Researcher: How does the starting design, a 63-residue minibinder, sit on its target, a Pseudomonas monooxygenase?

Target sequence: MTSFVYMNLQDTDYARSIVEAIVQDNPNVAIEHQPSMIRIEAQGRLEIHRETVEALTGSPWDIQEMLMYVITLGGNVVEEDDSFSLYWNN

Starting design: PLNFPPPYIKAIGENAEEFLERLRKAMEEKLKKEQESEEPSEEIIEQYKAVIRIIEEELEEMQ

Structure prediction before any mutation:
């Protein structure tokens, strides 16, 4: 049984900046570019950190604005002031 | 063609319904804030409305 979490974002310049931050903070993440979307997949958990995103973009990170670009996601969601995470209880 | 917003949203997880309800509420707050701003953007307002509709459709399917 696989316990991968995933998030599919519309492929925009904004989403690509988020992916860069994800790769920096999640060393075993898999990124697949597909037509019009980016699939992000990790085993067990995925963490997106405000500090990393803002360091790369130079702008304040609005987590809800990022979520407007989501097409699909899989995992239990944890929203905190400084992070967004997906995980499975395995 | 499918740049923003997406035509649908699908969330799978033990708290997916709770997550989508929180997201809808956040988008409704953003919509209200834009509508009450000094120079509201019709384009941004329609984008928030479209996102809210997509979330509501997924929530209805989960009921």
């Amino acid at each position: 049984m696989t316990s991968f979490v995933y998030m599919n974002l519309q492929d925009t310049d904004y989403a690509r900046s988020i992916v860069e931050a994800i790769v920096q903070d999640n060393p075993n993440v898999a990124i697949e570019h597909q037509p019009s979307m980016i699939r992000i997949e990790a085993q067990g958990r995925l963490e997106i950190h405000r500090e990393t995103v803002e360091a790369l973009t130079g702008s304040p990170w609005d987590i809800q604005e990022m979520l407007m670009y989501v097409i699909t996601l899989g995992g239990n969601v944890v929203e905190e002031d400084d992070s967004f995470s997906l995980y499975w209880n395995n | 063609p499918l740049n923003f917003p997406p035509p649908y949203i699908k969330a799978i997880g033990e708290n997916a319904e709770e997550f989508l309800e929180r997201l809808r509420k956040a988008m409704e707050e953003k919509l209200k804030k834009e509508q009450e701003s000094e120079e509201p953007s019709e384009e941004i307002i329609e984008q928030y409305k479209a996102v809210i509709r997509i979330i509501e459709e997924e929530l209805e399917e989960m009921q």

Modeller: All structures and outcomes here are computed, and none is measured. The binder lays a short strand alongside a target strand, with its Lys10 and Ile12 making backbone hydrogen bonds to the target's Ile71, Leu73 and Gly75. From the binder's first helix, Phe19 rests among target Leu67, Leu73, Val77, Glu79 and Phe84, while Lys30 forms a salt bridge with target Asp62. The second helix brings Tyr48 and Val51 against target Met68.

Researcher: What does p.Met27Ile do in the binder's first helix?

Modeller: It is predicted to improve binding and is carried forward. Met27 touches target Gln64 and Met68, whereas Ile27 keeps only Met68, and binder Leu23 now meets Gln64. Binder Ile9 loses target Val70, and binder Glu14 loses its hydrogen bond to target Asn89. A shorter, stiffer hydrophobic side chain may suit Met68, but the contacts alone do not explain the gain.

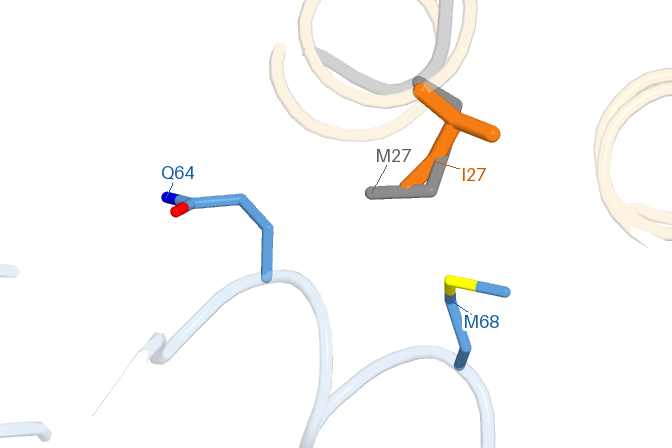
Close-up of p.Met27Ile near Gln64 and Met68, with the old side chain gray, the new one orange and target residues blue. Throughout, dashed lines are the polar contacts of just the one model drawn; the discussion ignores those that don't recur across predictions.

Researcher: And p.Leu23Tyr, one turn earlier in that helix?

Modeller: Predicted binding improves, making this the best design so far. Leu23 lies against target Gln64 and Leu67. Tyr23 keeps the Leu67 contact and hydrogen bonds to the backbone of Leu67 and Met68. The ring, the hydroxyl or both could be responsible. The gain comes even though binder Arg22 loses its salt bridge with target Glu79, and binder Asn15 its packing against target Val77.

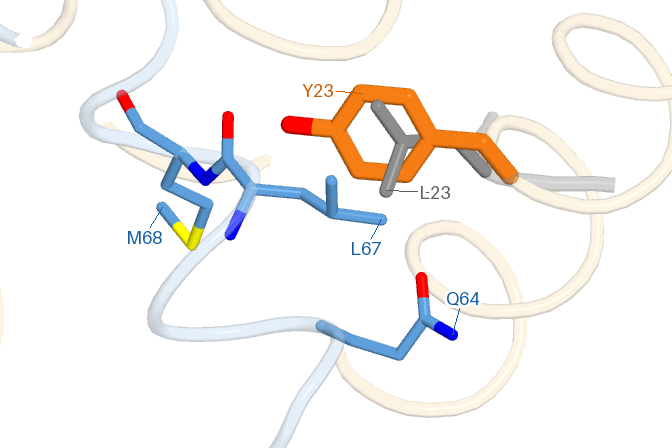
The mutation p.Leu23Tyr beside target Gln64, Leu67 and Met68.

Researcher: What about p.Leu2Arg and p.Pro6Met in the binder's opening loop, together with p.Phe19Trp in the first helix?

Modeller: The combination is predicted to impair binding and is dropped. Position 2 has no stable target contact either way. Met6 touches target Met68 in place of the Gln10 and Ile71 that Pro6 meets, and Trp19 keeps the same hydrophobic partners as Phe19. A looser loop or an oversized ring might be the cause, but this step cannot separate the mutations.

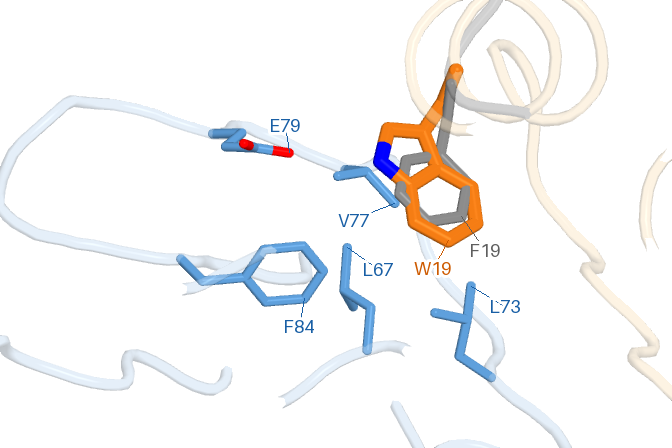
The mutation p.Phe19Trp among target Leu67, Leu73, Val77, Glu79 and Phe84.

Researcher: How does p.Ala26Tyr fare, also in the first helix?

Modeller: It is predicted to impair binding greatly, so alanine stays. Both residues touch target Gln64, and tyrosine adds a hydrogen bond to target Asp62. Elsewhere, the binder's Arg22 salt bridge returns and its Tyr23 packs against target Met68, but its Phe19 trades target Phe84 for Glu79. The added bulk may shift the helix and unseat Phe19.

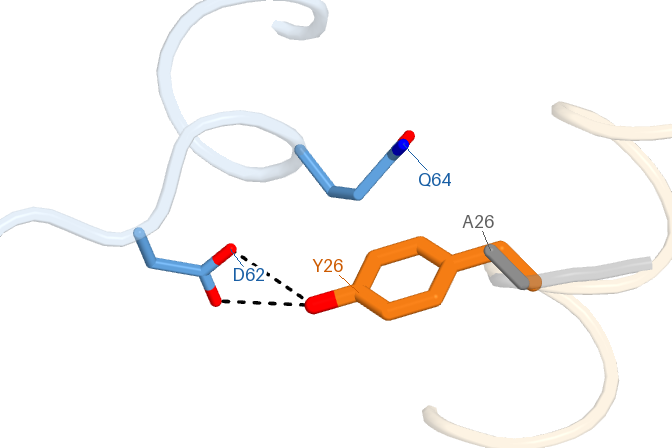
The mutation p.Ala26Tyr with target Asp62 and Gln64.

Researcher: What follows from p.Lys30Leu, a turn further along?

Modeller: Predicted binding is strongly impaired, and lysine is retained. Lys30 pairs with target Asp62 and rests against Gln64, while Leu30 holds no lasting contact. Leucine has neither the reach nor the charge to engage a carboxylate, which probably explains the loss. A new backbone hydrogen bond from binder Phe4 to target Gln10 does not compensate.

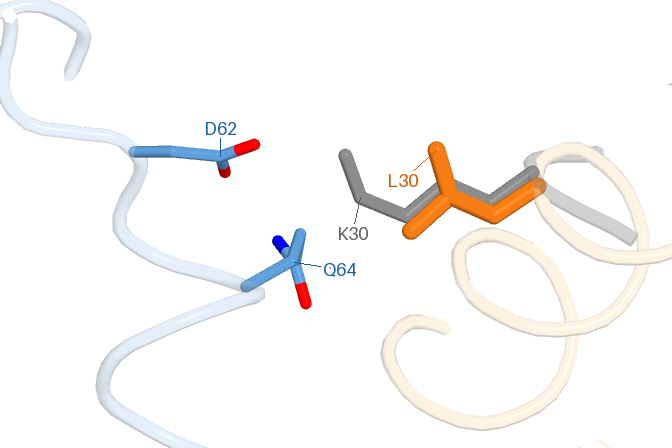
The mutation p.Lys30Leu with target Asp62 and Gln64.

Researcher: And p.Phe19Gly in the same helix?

Modeller: This is predicted to impair binding severely and is discarded. Phe19 covers target Leu67, Leu73, Val77 and Phe84. The glycine variant cannot be placed reliably, so its contacts are unknown. Removing the ring presumably leaves that hydrophobic patch unfilled, and glycine may also destabilize the helix.

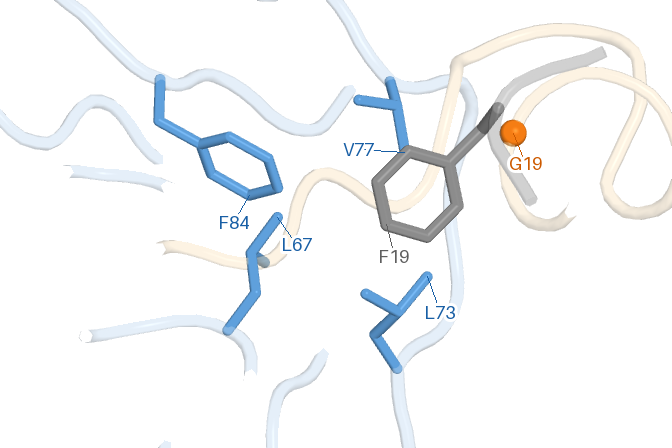
The p.Phe19Gly variant laid onto the earlier design's pose, with target Leu67, Leu73, Val77 and Phe84.

Researcher: What happens with p.Tyr23Arg?

Modeller: A large impairment of binding is predicted, so Tyr23 remains. Tyrosine lies against target Leu67 and bonds to the nearby backbone, but the arginine variant has no dependable placement to compare with it. A flexible, charged side chain may be a poor substitute for a ring on this largely nonpolar surface.

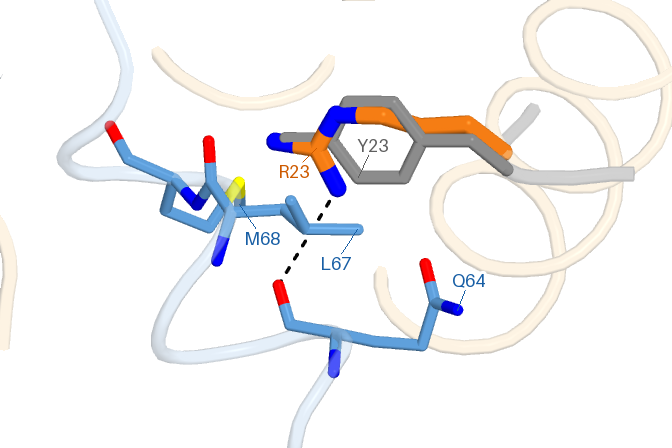
The mutation p.Tyr23Arg near target Gln64, Leu67 and Met68.

Researcher: And p.Tyr23His at that position?

Modeller: Predicted binding is about unchanged, and the best design so far keeps tyrosine. His23 gives up the bonds to the target backbone, hydrogen bonds to Gln64 instead, and packs against Leu67 and Met68. Binder Asn15 regains its packing with target Val77, while binder Pro6 loses target Ile71. A smaller aromatic ring appears to serve about as well.

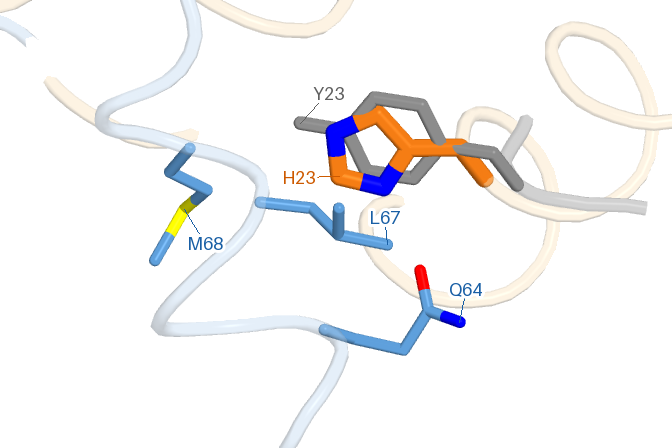
The mutation p.Tyr23His near target Gln64, Leu67 and Met68.

Researcher: What about p.Tyr23Phe?

Modeller: It too is predicted to leave binding much the same, and tyrosine stays. Phe23 touches target Leu67 and Met68 but has no hydroxyl to bond with their backbone. Since only the hydroxyl differs, the earlier gain over leucine probably comes mainly from the ring.

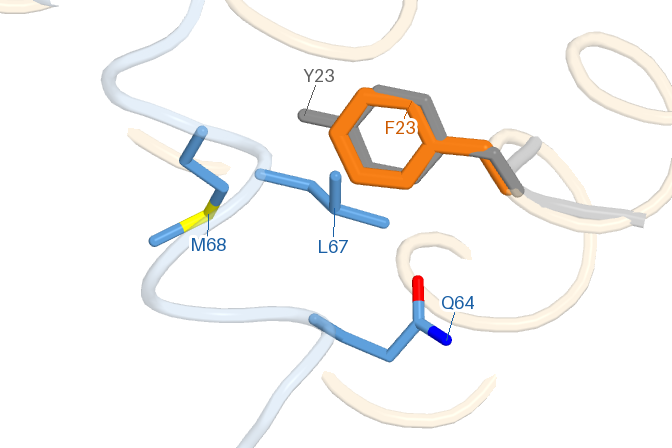
The mutation p.Tyr23Phe near target Gln64, Leu67 and Met68.

Researcher: How does the opposite exchange, p.Phe19Tyr, turn out?

Modeller: It is predicted to impair binding sharply and is not kept. Tyr19 still touches target Leu67, Val77 and Phe84, and adds packing and a hydrogen bond with Glu79. However, both it and binder Ala11 lose target Leu73. Accommodating the hydroxyl may draw the ring away from the hydrophobic surface beside the paired strands.

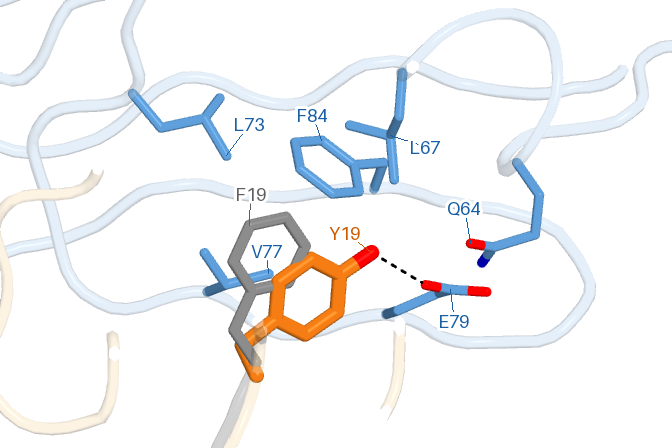
The mutation p.Phe19Tyr among target Gln64, Leu67, Leu73, Val77, Glu79 and Phe84.

Researcher: What does p.Tyr8Asp do, in the loop before the binder's strand?

Modeller: Binding is predicted to be much impaired, so Tyr8 is retained. Its ring rests on target Ile71, whereas Asp8 only grazes Val70 and Ile71. The loop also rearranges, with binder Pro7 replacing Pro6 against target Gln10 and Ile71. A short, charged side chain likely makes poor cover for the nonpolar isoleucine.

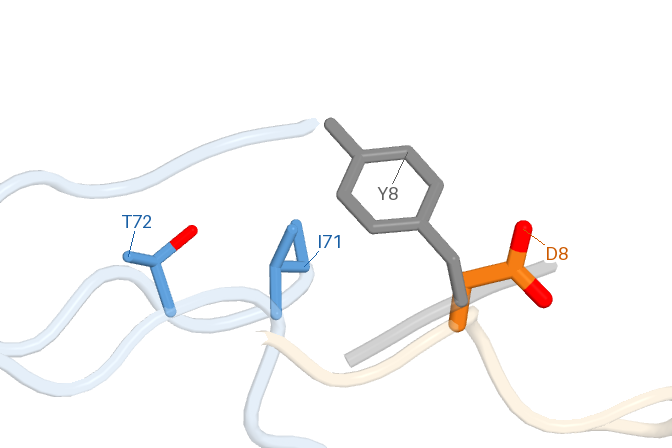
The mutation p.Tyr8Asp beside target Ile71 and Thr72.

Researcher: What about p.Leu2Pro in the opening loop, with p.Glu42Lys and p.Glu46Arg in the second helix?

Modeller: Together they are predicted to improve binding, and all three join the best design so far. None of these positions holds a stable target contact before or after, but binder Tyr48 gains a hydrogen bond to target Glu65. Replacing acidic residues with basic ones may suit the acidic target, and proline may stiffen the loop. No single mutation can be credited.

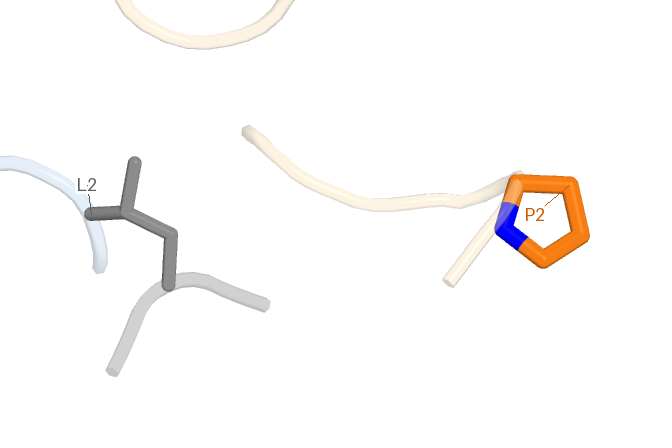
The mutation p.Leu2Pro, with the old binder laid onto the new pose and no target residue close enough to draw.

Researcher: And p.Tyr48Trp, in the second helix?

Modeller: That step is predicted to impair binding heavily and is set aside. Tyr48 bonds to target Glu65 and lies against Met68. Trp48 loses the bond and only brushes Met68, and binder Ile27 loses Met68 too. The larger ring seems to disrupt how both helices gather around that methionine.

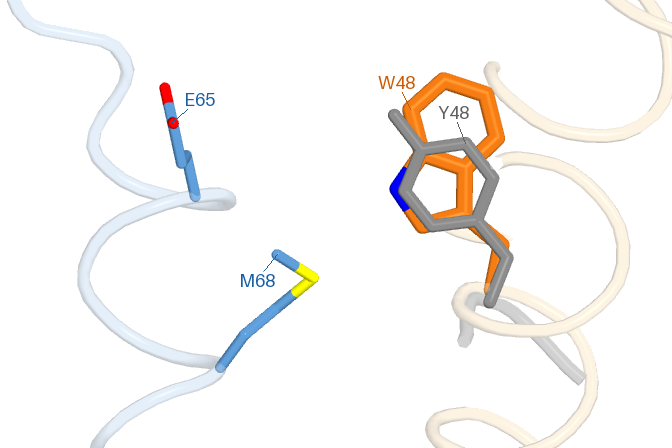
The mutation p.Tyr48Trp beside target Glu65 and Met68.

Researcher: What comes of p.Tyr8Lys and p.Glu14Lys, in the loops flanking the strand, combined with p.Tyr48Leu?

Modeller: The prediction is greatly impaired binding, and none is carried forward. Beforehand, Tyr8 covers target Ile71, Glu14 hydrogen bonds to target Asn76 and once more to Asn89, and Tyr48 engages target Glu65 and Met68. The variant has no trustworthy placement. It may disturb several parts of the interface at once, but each mutation's share is unknown.

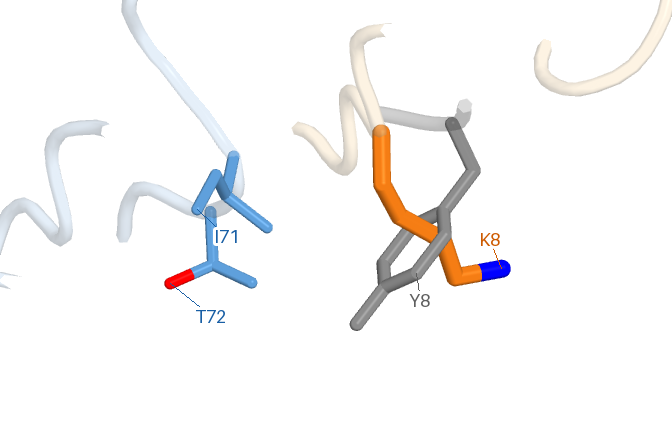
The mutation p.Tyr8Lys near target Ile71 and Thr72, with the variant laid onto the earlier design's pose.

Researcher: How does p.Pro5Val fare in the opening loop?

Modeller: It is predicted to impair binding, so proline stays. Pro5 only skims target Gln10 and Met68, and Val5 has no steady partner. Its neighbours change more: binder Asn3 loses a backbone hydrogen bond to target Gln10, and binder Pro2 replaces Phe4 against target Met68 and Tyr69. Pro5 may therefore matter mostly by shaping the loop.

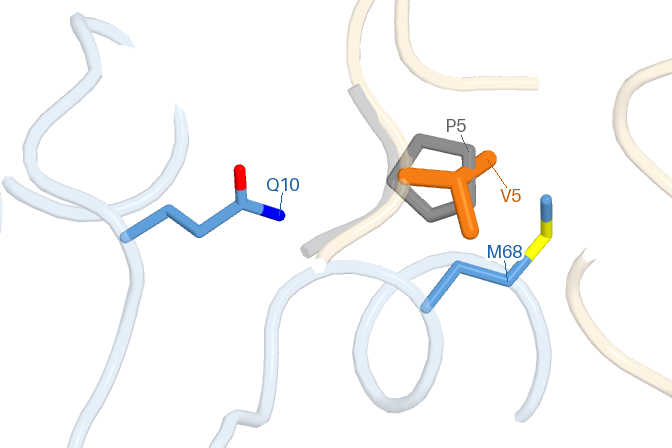
The mutation p.Pro5Val near target Gln10 and Met68.

Researcher: What does p.Tyr23Arg do on the current best design so far?

Modeller: Again it is predicted to impair binding greatly, and tyrosine is kept. This time Arg23 can be placed, touching target Leu67 and bonding to the backbone of Leu67 and Val70, where tyrosine bonds to Leu67 and Met68. The binder gains some contacts, including the Arg22 salt bridge, but its Asn3, Phe4 and Tyr48 lose target Gln10, Tyr69 and Glu65, respectively. Backbone hydrogen bonds apparently cannot replace an aromatic ring here.

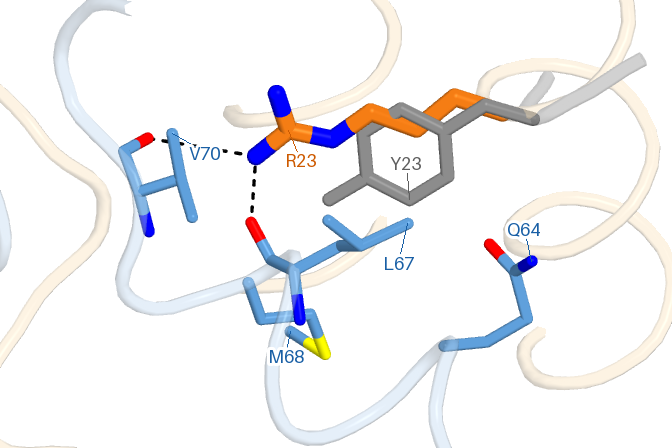
The mutation p.Tyr23Arg with target Gln64, Leu67, Met68 and Val70.

Researcher: Which design is best overall?

Modeller: The one carrying p.Leu2Pro, p.Leu23Tyr, p.Met27Ile, p.Glu42Lys and p.Glu46Arg. It is predicted to bind far better than the starting design, and its interface is modelled with confidence.

Final design: PPNFPPPYIKAIGENAEEFLERYRKAIEEKLKKEQESEEPSKEIIRQYKAVIRIIEEELEEMQ

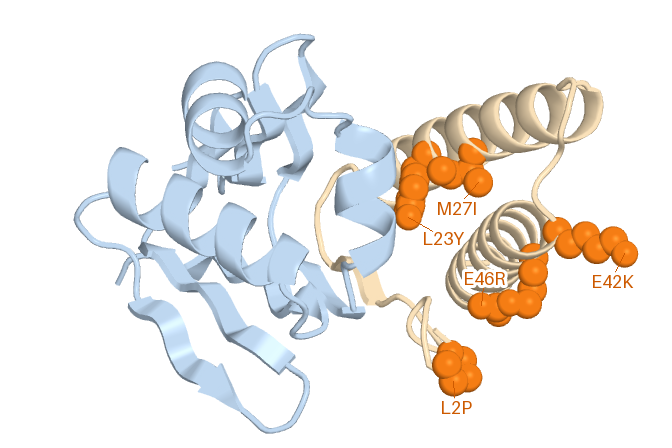
The whole final complex, with the target pale blue, the binder pale orange and the side chains that differ from the start as orange spheres.

Researcher: What does this target want from a binder?

Modeller: The predictions favor a binder strand paired with target Ile71 to Gly75, with closely fitted hydrophobic side chains around it. Binder position 19 prefers phenylalanine against target Leu67, Leu73, Val77 and Phe84. Position 23 prefers an aromatic ring against target Leu67, with tyrosine, histidine and phenylalanine about equal. Binder Tyr8 covers target Ile71, while binder Phe4, Ile27, Tyr48 and Val51 surround target Met68.

On the polar side, the favored design pairs binder Lys30 with target Asp62, binder Tyr48 with target Glu65, and binder Glu14 with target Asn76 and Asn89. It keeps Pro5 in the opening loop, and a more positive second helix may help, though that change appears only alongside Pro2. The predictions argue against glycine or tyrosine at binder position 19, arginine at 23, tyrosine at 26, leucine at 30, aspartate at 8 and tryptophan at 48, and against gaining a hydrogen bond at the expense of hydrophobic fit.